Client: The target is a gamma-glutamyl AIG2-like cyclotransferase from Gammaproteobacteria.

Target sequence: MTCYYFAYGSNMNVERMRERGLTVVSSQLGKISDCELLFDKAAHNDPGASYANIGYRQGGIVEGVLHELVDVSNIALLDHFEGTPIRYSRECYPVETVGGTMIAAWVYVANPGHRQAGLRPRRWYLEHLLCGESYLTPSYFAKLTKTRCIDEVV

Starting minibinder: MTRRQRRQARRQRRQARRIARRAARRFERFLRRGRPSIAQKVAYTKQLVAEVLPNPEAYLILLDLLFPE

This is the structural model for those sequences.
């Protein structure tokens, strides 16, 4: 049985997925409607920094990589890495593919106790998201490159 | 919070960081000393997480060190 996982953060990097023992059958551009990309998951290892999250925003679009995983054991493995249900909760969203097909996919959403406004990601972390360039639309990627990071070089 | 409570919280956070960083260093050493298969990496990660989980703050720090979203 296959299952789908939508990555909007560092797991858009397919090699990162494989290095973690996930068996990715295929990867493609996915879009979630009425959501926005956030950087408000507090980095417990790096006070003042943040990691990616997704939130509700009417009319917003989040792009990401829709991974087809070989089976449900891969979702169980992802739960370990995401710290579910402590760090992130796993939710099911309709994800639109390039051809317009809607696919139900698992998405990780940061639990409220781990969110903090006003934080910014580190540059090295954003670089993982930028590895999604070949999947993302040029306009979405361009916006992503403009994300302000905490350790900006002037 | 009282002054005593604030000092205790700071001590607990420092301890959690030490626990998490020690576990992360064990993982890095494991990776460097061999060429572990993906299955071996996954098994070792599960073991480390289980050892650290009883300290919830250390667990969260460890996951952020190893697997930032």

Consultant: None of these binders has been made or tested, so every structure and binding effect is a prediction.

Client: Tell me plainly whether the first step, Tyr59Glu with Asp64Gln, helps or harms binding.

Consultant: It is predicted to harm it. In the binder's third helix, Tyr59 rests against target Ile86, while Asp64 forms salt bridges with target Lys41 and Arg87. The variant has no reliable pose. Losing either the ring or that charge pairing could be responsible, and the starting design remains the baseline.

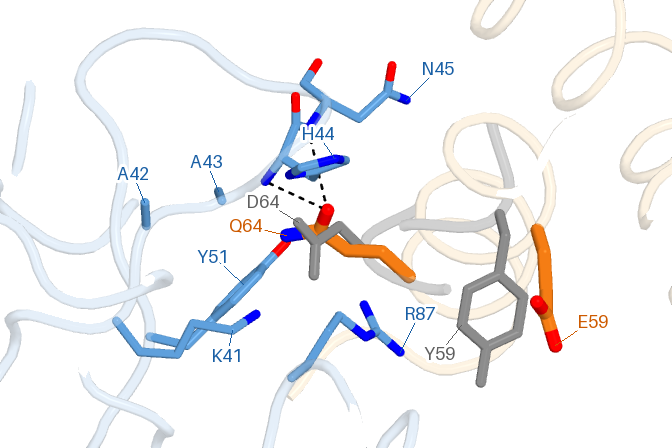
Asp64Gln and Tyr59Glu are shown with target Lys41, His44 and Arg87, with old side chains gray, new ones orange and target residues blue. Dashes in these pictures mark polar contacts in a single prediction; the description keeps to bonds found in a majority of the models.

Client: What is your best estimate of whether Pro56Leu with Glu69Phe strengthens, weakens or preserves binding?

Consultant: The pair strengthens predicted binding and becomes the baseline. Leu56, in the third helix, reaches target Ile86, where proline made no steady contact. At the binder's tip, Glu69 sat near the like charge of target Glu82. Phe69 removes that pairing and nestles among target Tyr8, Gly9, Tyr51, Ala52, Glu82, Tyr88 and Tyr108, keeping the backbone hydrogen bonds to target Ser10. Either substitution could contribute.

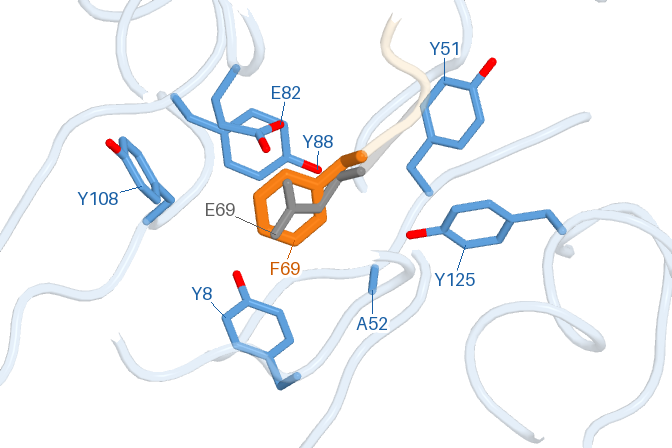
Glu69Phe is shown with target Tyr8, Tyr51, Glu82, Tyr88 and Tyr108.

Client: Is it true, as my colleague thinks, that Phe69Leu binds more poorly than the baseline?

Consultant: Yes, the prediction agrees with your colleague. No dependable pose emerges, but leucine is smaller and probably cannot match a flat ring's fit among the target's tyrosines. Phe69 stays.

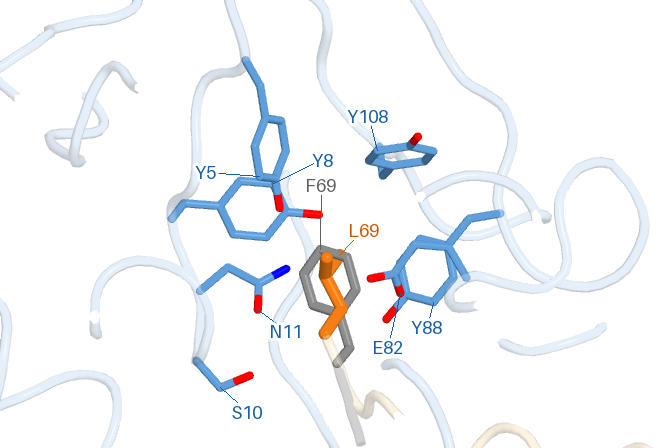
Phe69Leu is shown with target Tyr8, Glu82, Tyr88 and Tyr108.

Client: Is the effect of Ile61Glu on affinity positive, negative or null?

Consultant: About null, as modelled. Ile61, in the third helix, lies against target His44 and Asn45, which glutamate only grazes. Elsewhere some contacts vanish, while binder Glu57 gains a hydrogen bond to target His44, and the binder's own Lys41 bonds to the backbone of target Gly21. These changes may cancel out. The baseline keeps Ile61.

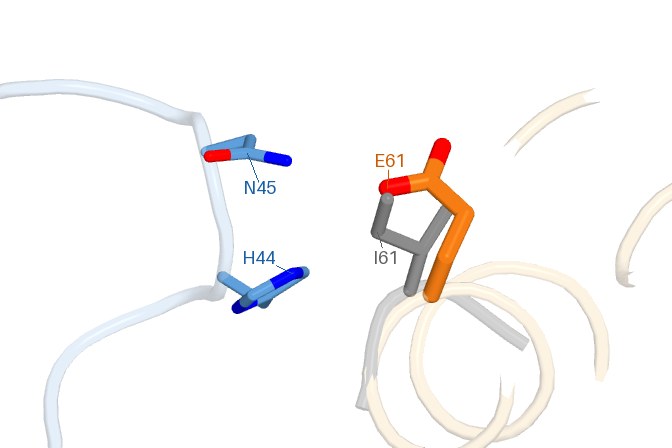
Ile61Glu is shown with target His44 and Asn45.

Client: How does Pro68Gln alter the way the binder recognises the target?

Consultant: Predicted recognition worsens sharply. Pro68, in the binder's tail, sits against target Tyr51 and Trp124, and its backbone hydrogen-bonds to target Ser10 and Arg16. The variant cannot be placed reliably. I infer that flexible, polar glutamine sacrifices both the ring's packing and its restraint on the backbone.

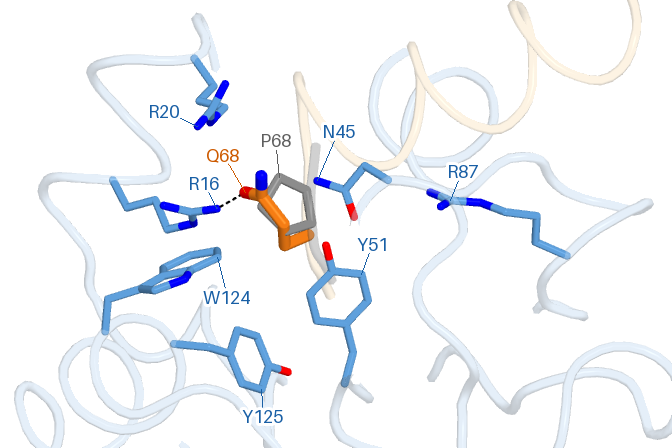
Pro68Gln is shown with target Arg16, Tyr51 and Trp124.

Client: Is Pro68Ala likely to hurt the interaction?

Consultant: Yes, it is expected to hurt, though less than glutamine. Again the pose is uncertain. Alanine is small and nonpolar, which suggests that those qualities cannot replace proline's rigid ring beside target Tyr51 and Trp124. Pro68 stays.

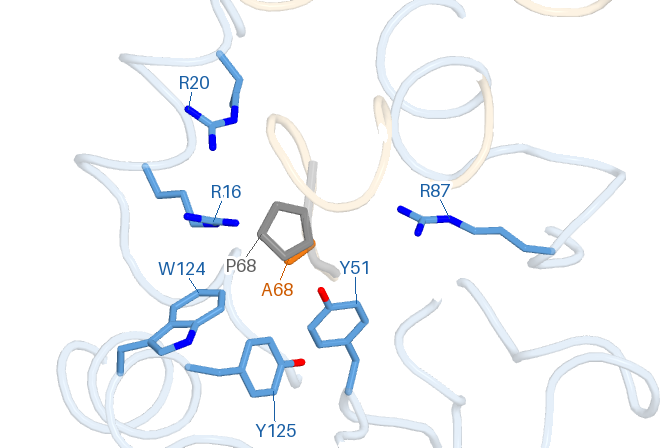
Pro68Ala is shown with target Tyr51, Trp124 and Tyr125.

Client: Does Asp64Tyr help or harm binding?

Consultant: It harms predicted binding greatly. Binder Asp64 pairs with target Arg87 and hydrogen-bonds to the backbone of target His44 and Asn45. The variant has no trustworthy pose, but a bulky, neutral ring cannot make that salt bridge and may crowd the target's loop.

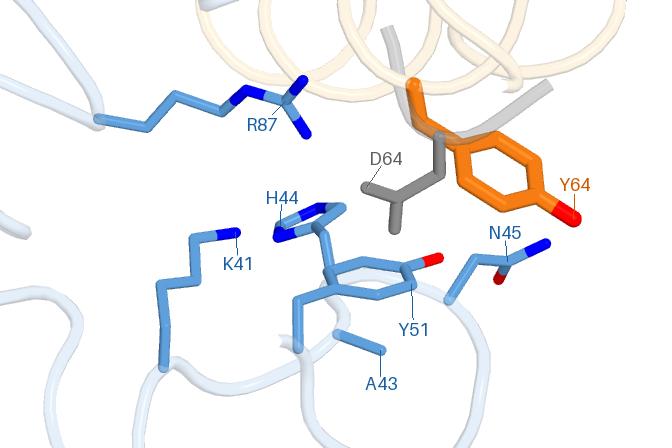
Asp64Tyr is laid onto the earlier design's pose, with target Lys41, His44, Asn45 and Arg87.

Client: Would you estimate that Phe69Trp strengthens, weakens or preserves binding?

Consultant: It weakens it severely, by the computed estimate, and leaves no convincing pose. Tryptophan is aromatic too, but its double ring may be too large for the tyrosine-lined pocket that holds binder Phe69. Together with leucine, it suggests a need for a particular size and shape.

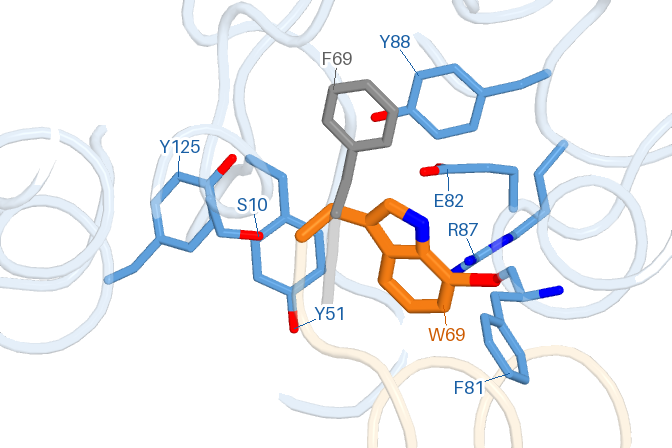
Phe69Trp is shown with target Tyr51, Glu82 and Tyr88.

Client: My colleague thinks Phe67Leu binds more poorly than the baseline. Is that so?

Consultant: Yes, far more poorly in the prediction. Phe67, in the binder's tail, leans on target Arg20 and Phe81. A flat ring suits both arginine's planar charged group and another aromatic ring. Leucine presumably fits them less well, though its placement is unresolved.

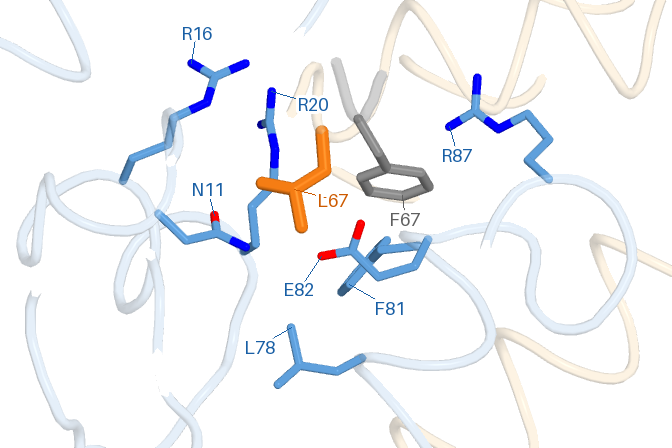
Phe67Leu is shown with target Arg20, Phe81 and Arg87.

Client: Is the effect of Leu31Glu positive, negative or null?

Consultant: Strongly positive for predicted affinity, so it joins the baseline. Position 31, in the binder's first helix, has no steady target contact before or after. Elsewhere, binder Thr45 trades packing for a hydrogen bond with target His80, binder Leu63 meets target Gly83, and binder Asp64 regains its salt bridge to target Lys41 while losing its bond to the backbone of target Asn45. Glutamate may influence how the arginine-rich first helix settles, but the contacts do not really explain so large a gain.

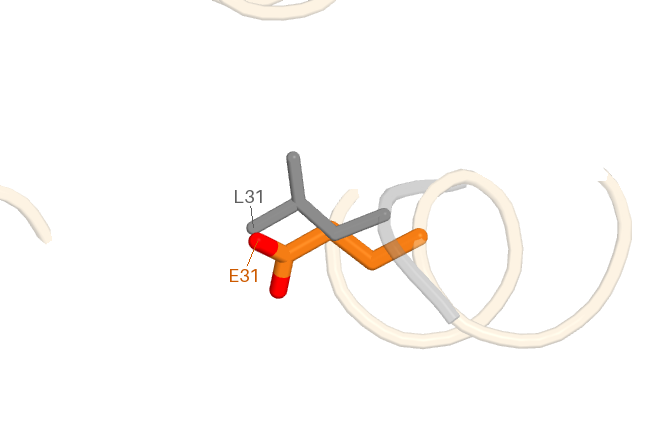
Leu31Glu is shown with the old binder laid onto the new pose and no target residue close enough to draw.

Client: How does Asp64Glu alter recognition?

Consultant: Modelled recognition becomes much worse. Glutamate keeps the salt bridge to target Lys41 but loses the one to Arg87, and binder Thr45 and Lys46 lose their contacts with target His80. The charge is unchanged, so the extra carbon probably spoils a geometry that suits aspartate. Asp64 stays.

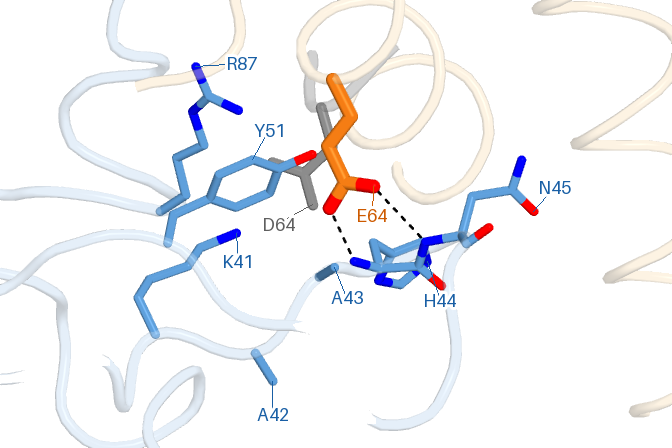
Asp64Glu is shown with target Lys41, His44, Tyr51 and Arg87.

Client: Should I expect Phe69Asn to hurt the interaction?

Consultant: Yes, the predicted damage is large. Asparagine hydrogen-bonds to target Lys41, Glu82 and Arg87, but gives up the ring's packing against target Tyr8, Gly9, Ala52 and Tyr108. The new polar bonds apparently do not repay the cost of leaving water and underfilling the pocket.

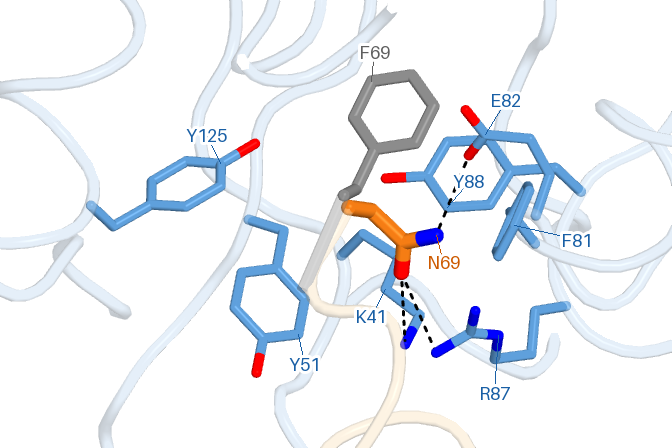
Phe69Asn is shown with target Lys41, Glu82, Arg87 and Tyr88.

Client: Tell me plainly whether Tyr59Phe with Phe69Glu helps or harms.

Consultant: The pair harms computed binding badly. Binder Phe59 touches target Ile86, as tyrosine did. Binder Glu69 loses much of the pocket packing and puts a negative charge near target Glu82. That looks the likelier cause, although this step cannot separate the substitutions.

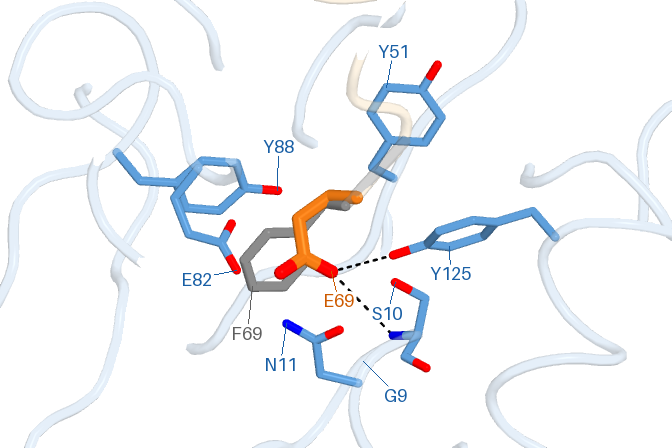
Phe69Glu is shown with target Ser10, Tyr51, Glu82 and Tyr125.

Client: By your estimate, does Phe69Glu alone strengthen, weaken or preserve binding?

Consultant: It greatly weakens predicted binding, with no settled pose. Replacing the ring with an acid is therefore enough for a large loss, even with binder Tyr59 intact. Since Leu56 is still present, this also supports a contribution from Phe69 to their earlier joint gain. The baseline is unchanged.

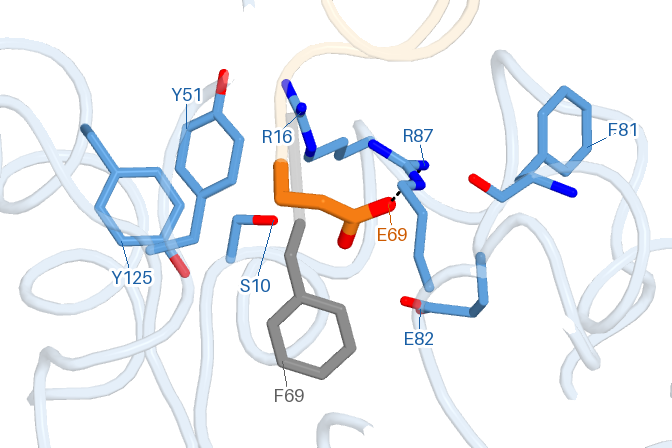
Phe69Glu is shown with target Tyr51, Phe81, Glu82 and Arg87.

Client: Does Leu60Thr bind more poorly than the baseline, as my colleague suspects?

Consultant: No, predicted binding is comparable. Leu60, in the third helix, touches target His44 and His114. Threonine keeps only His114, while binder Asp64 picks up target Ala43. The site seems to tolerate this smaller branched residue, but the baseline retains leucine.

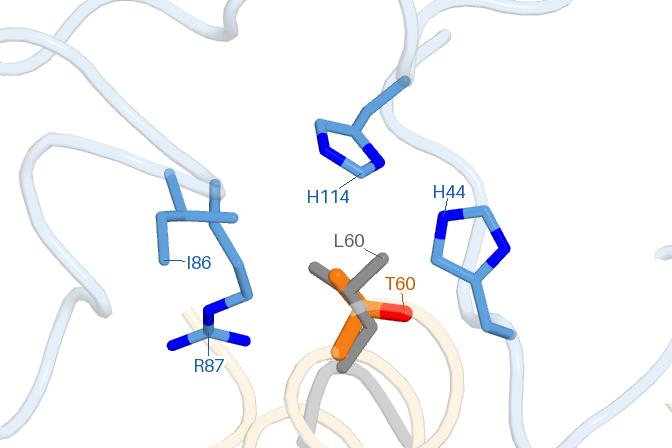
Leu60Thr is shown with target His44, Arg87 and His114.

Client: Is Thr45Ser positive, negative or null for affinity?

Consultant: Positive, as computed, and it enters the baseline. In the binder's second helix, serine keeps threonine's hydrogen bond to target His80. Binder Tyr59 also gains a hydrogen bond to the backbone of target Gly83. Removing the methyl group may let the helices settle more favorably while preserving the useful hydroxyl.

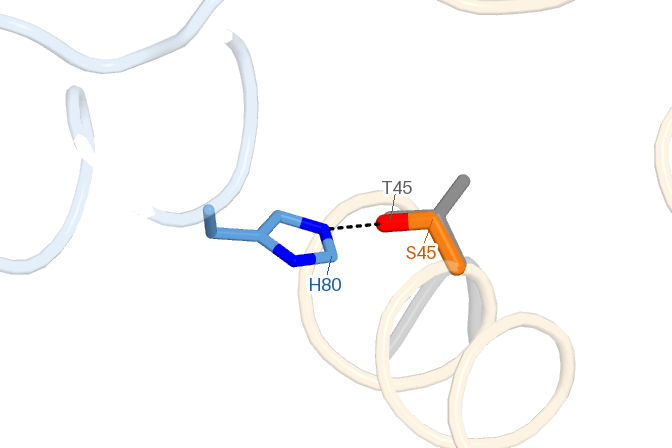
Thr45Ser is shown with target His80.

Client: How does Phe67Leu alter recognition on this baseline?

Consultant: Predicted recognition again worsens greatly. Leucine still touches target His80 and Phe81 but no longer reaches Arg20. Binder Tyr59 also loses its bond to target Gly83, and binder Leu60 loses target Arg87. The ring's reach toward Arg20 plausibly helps seat the binder, and Phe67 stays.

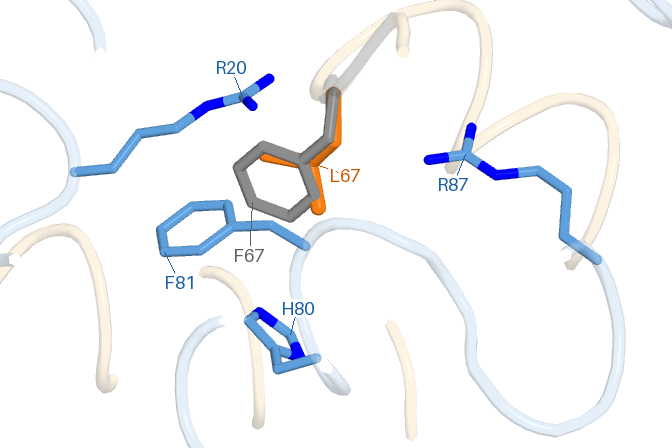
Phe67Leu is shown with target Arg20, His80 and Phe81.

Client: Is Leu60Ala likely to hurt the interaction?

Consultant: Yes, it is predicted to hurt. Binder Leu60 now touches target His44, Arg87 and His114, whereas alanine reaches only His44. Binder Leu63 also loses its backbone hydrogen bond to target Arg87. Threonine kept His114 and was tolerated on the previous baseline, so alanine may simply be too short.

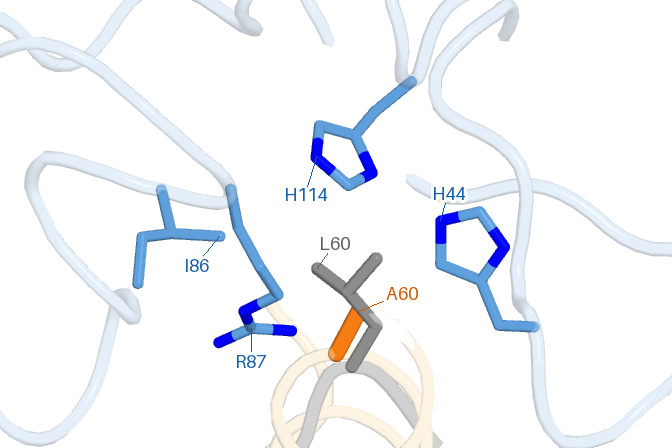
Leu60Ala is shown with target His44, Arg87 and His114.

Client: Which design comes out best overall?

Consultant: The one carrying Leu31Glu, Thr45Ser, Pro56Leu and Glu69Phe. It is predicted to bind far better than the start, and its interface is modelled with confidence.

Final sequence: MTRRQRRQARRQRRQARRIARRAARRFERFERRGRPSIAQKVAYSKQLVAEVLPNLEAYLILLDLLFPF

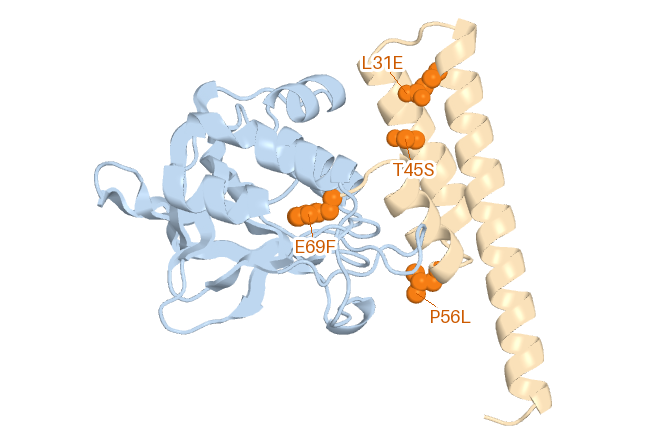
The whole final complex is shown with the target pale blue, the binder pale orange and the side chains that differ from the start as orange spheres.

Client: What does this target want from a binder?

Consultant: The predictions favor an interface carried by the binder's tail and third helix. In the tail, that means Phe69 in the target's tyrosine-lined pocket, rigid Pro68 against target Tyr51 and Trp124, and aromatic Phe67 reaching target Arg20, His80 and Phe81. In the helix, it means the short acid Asp64 pairing with target Lys41 and Arg87, and enough bulk at position 60 to reach target His114. Binder Leu56 and Tyr59 cover target Ile86, though neither is assessed alone, and position 61 tolerates glutamate.

They also favor a small hydroxyl at binder position 45, facing target His80, and glutamate at 31, whose benefit appears indirect. They argue against leucine, tryptophan, asparagine or glutamate at 69, replacing Pro68, losing the ring at 67, lengthening or neutralising Asp64, and trimming position 60 to alanine. At the main anchors, shape appears to matter even when charge or hydrophobic character is preserved.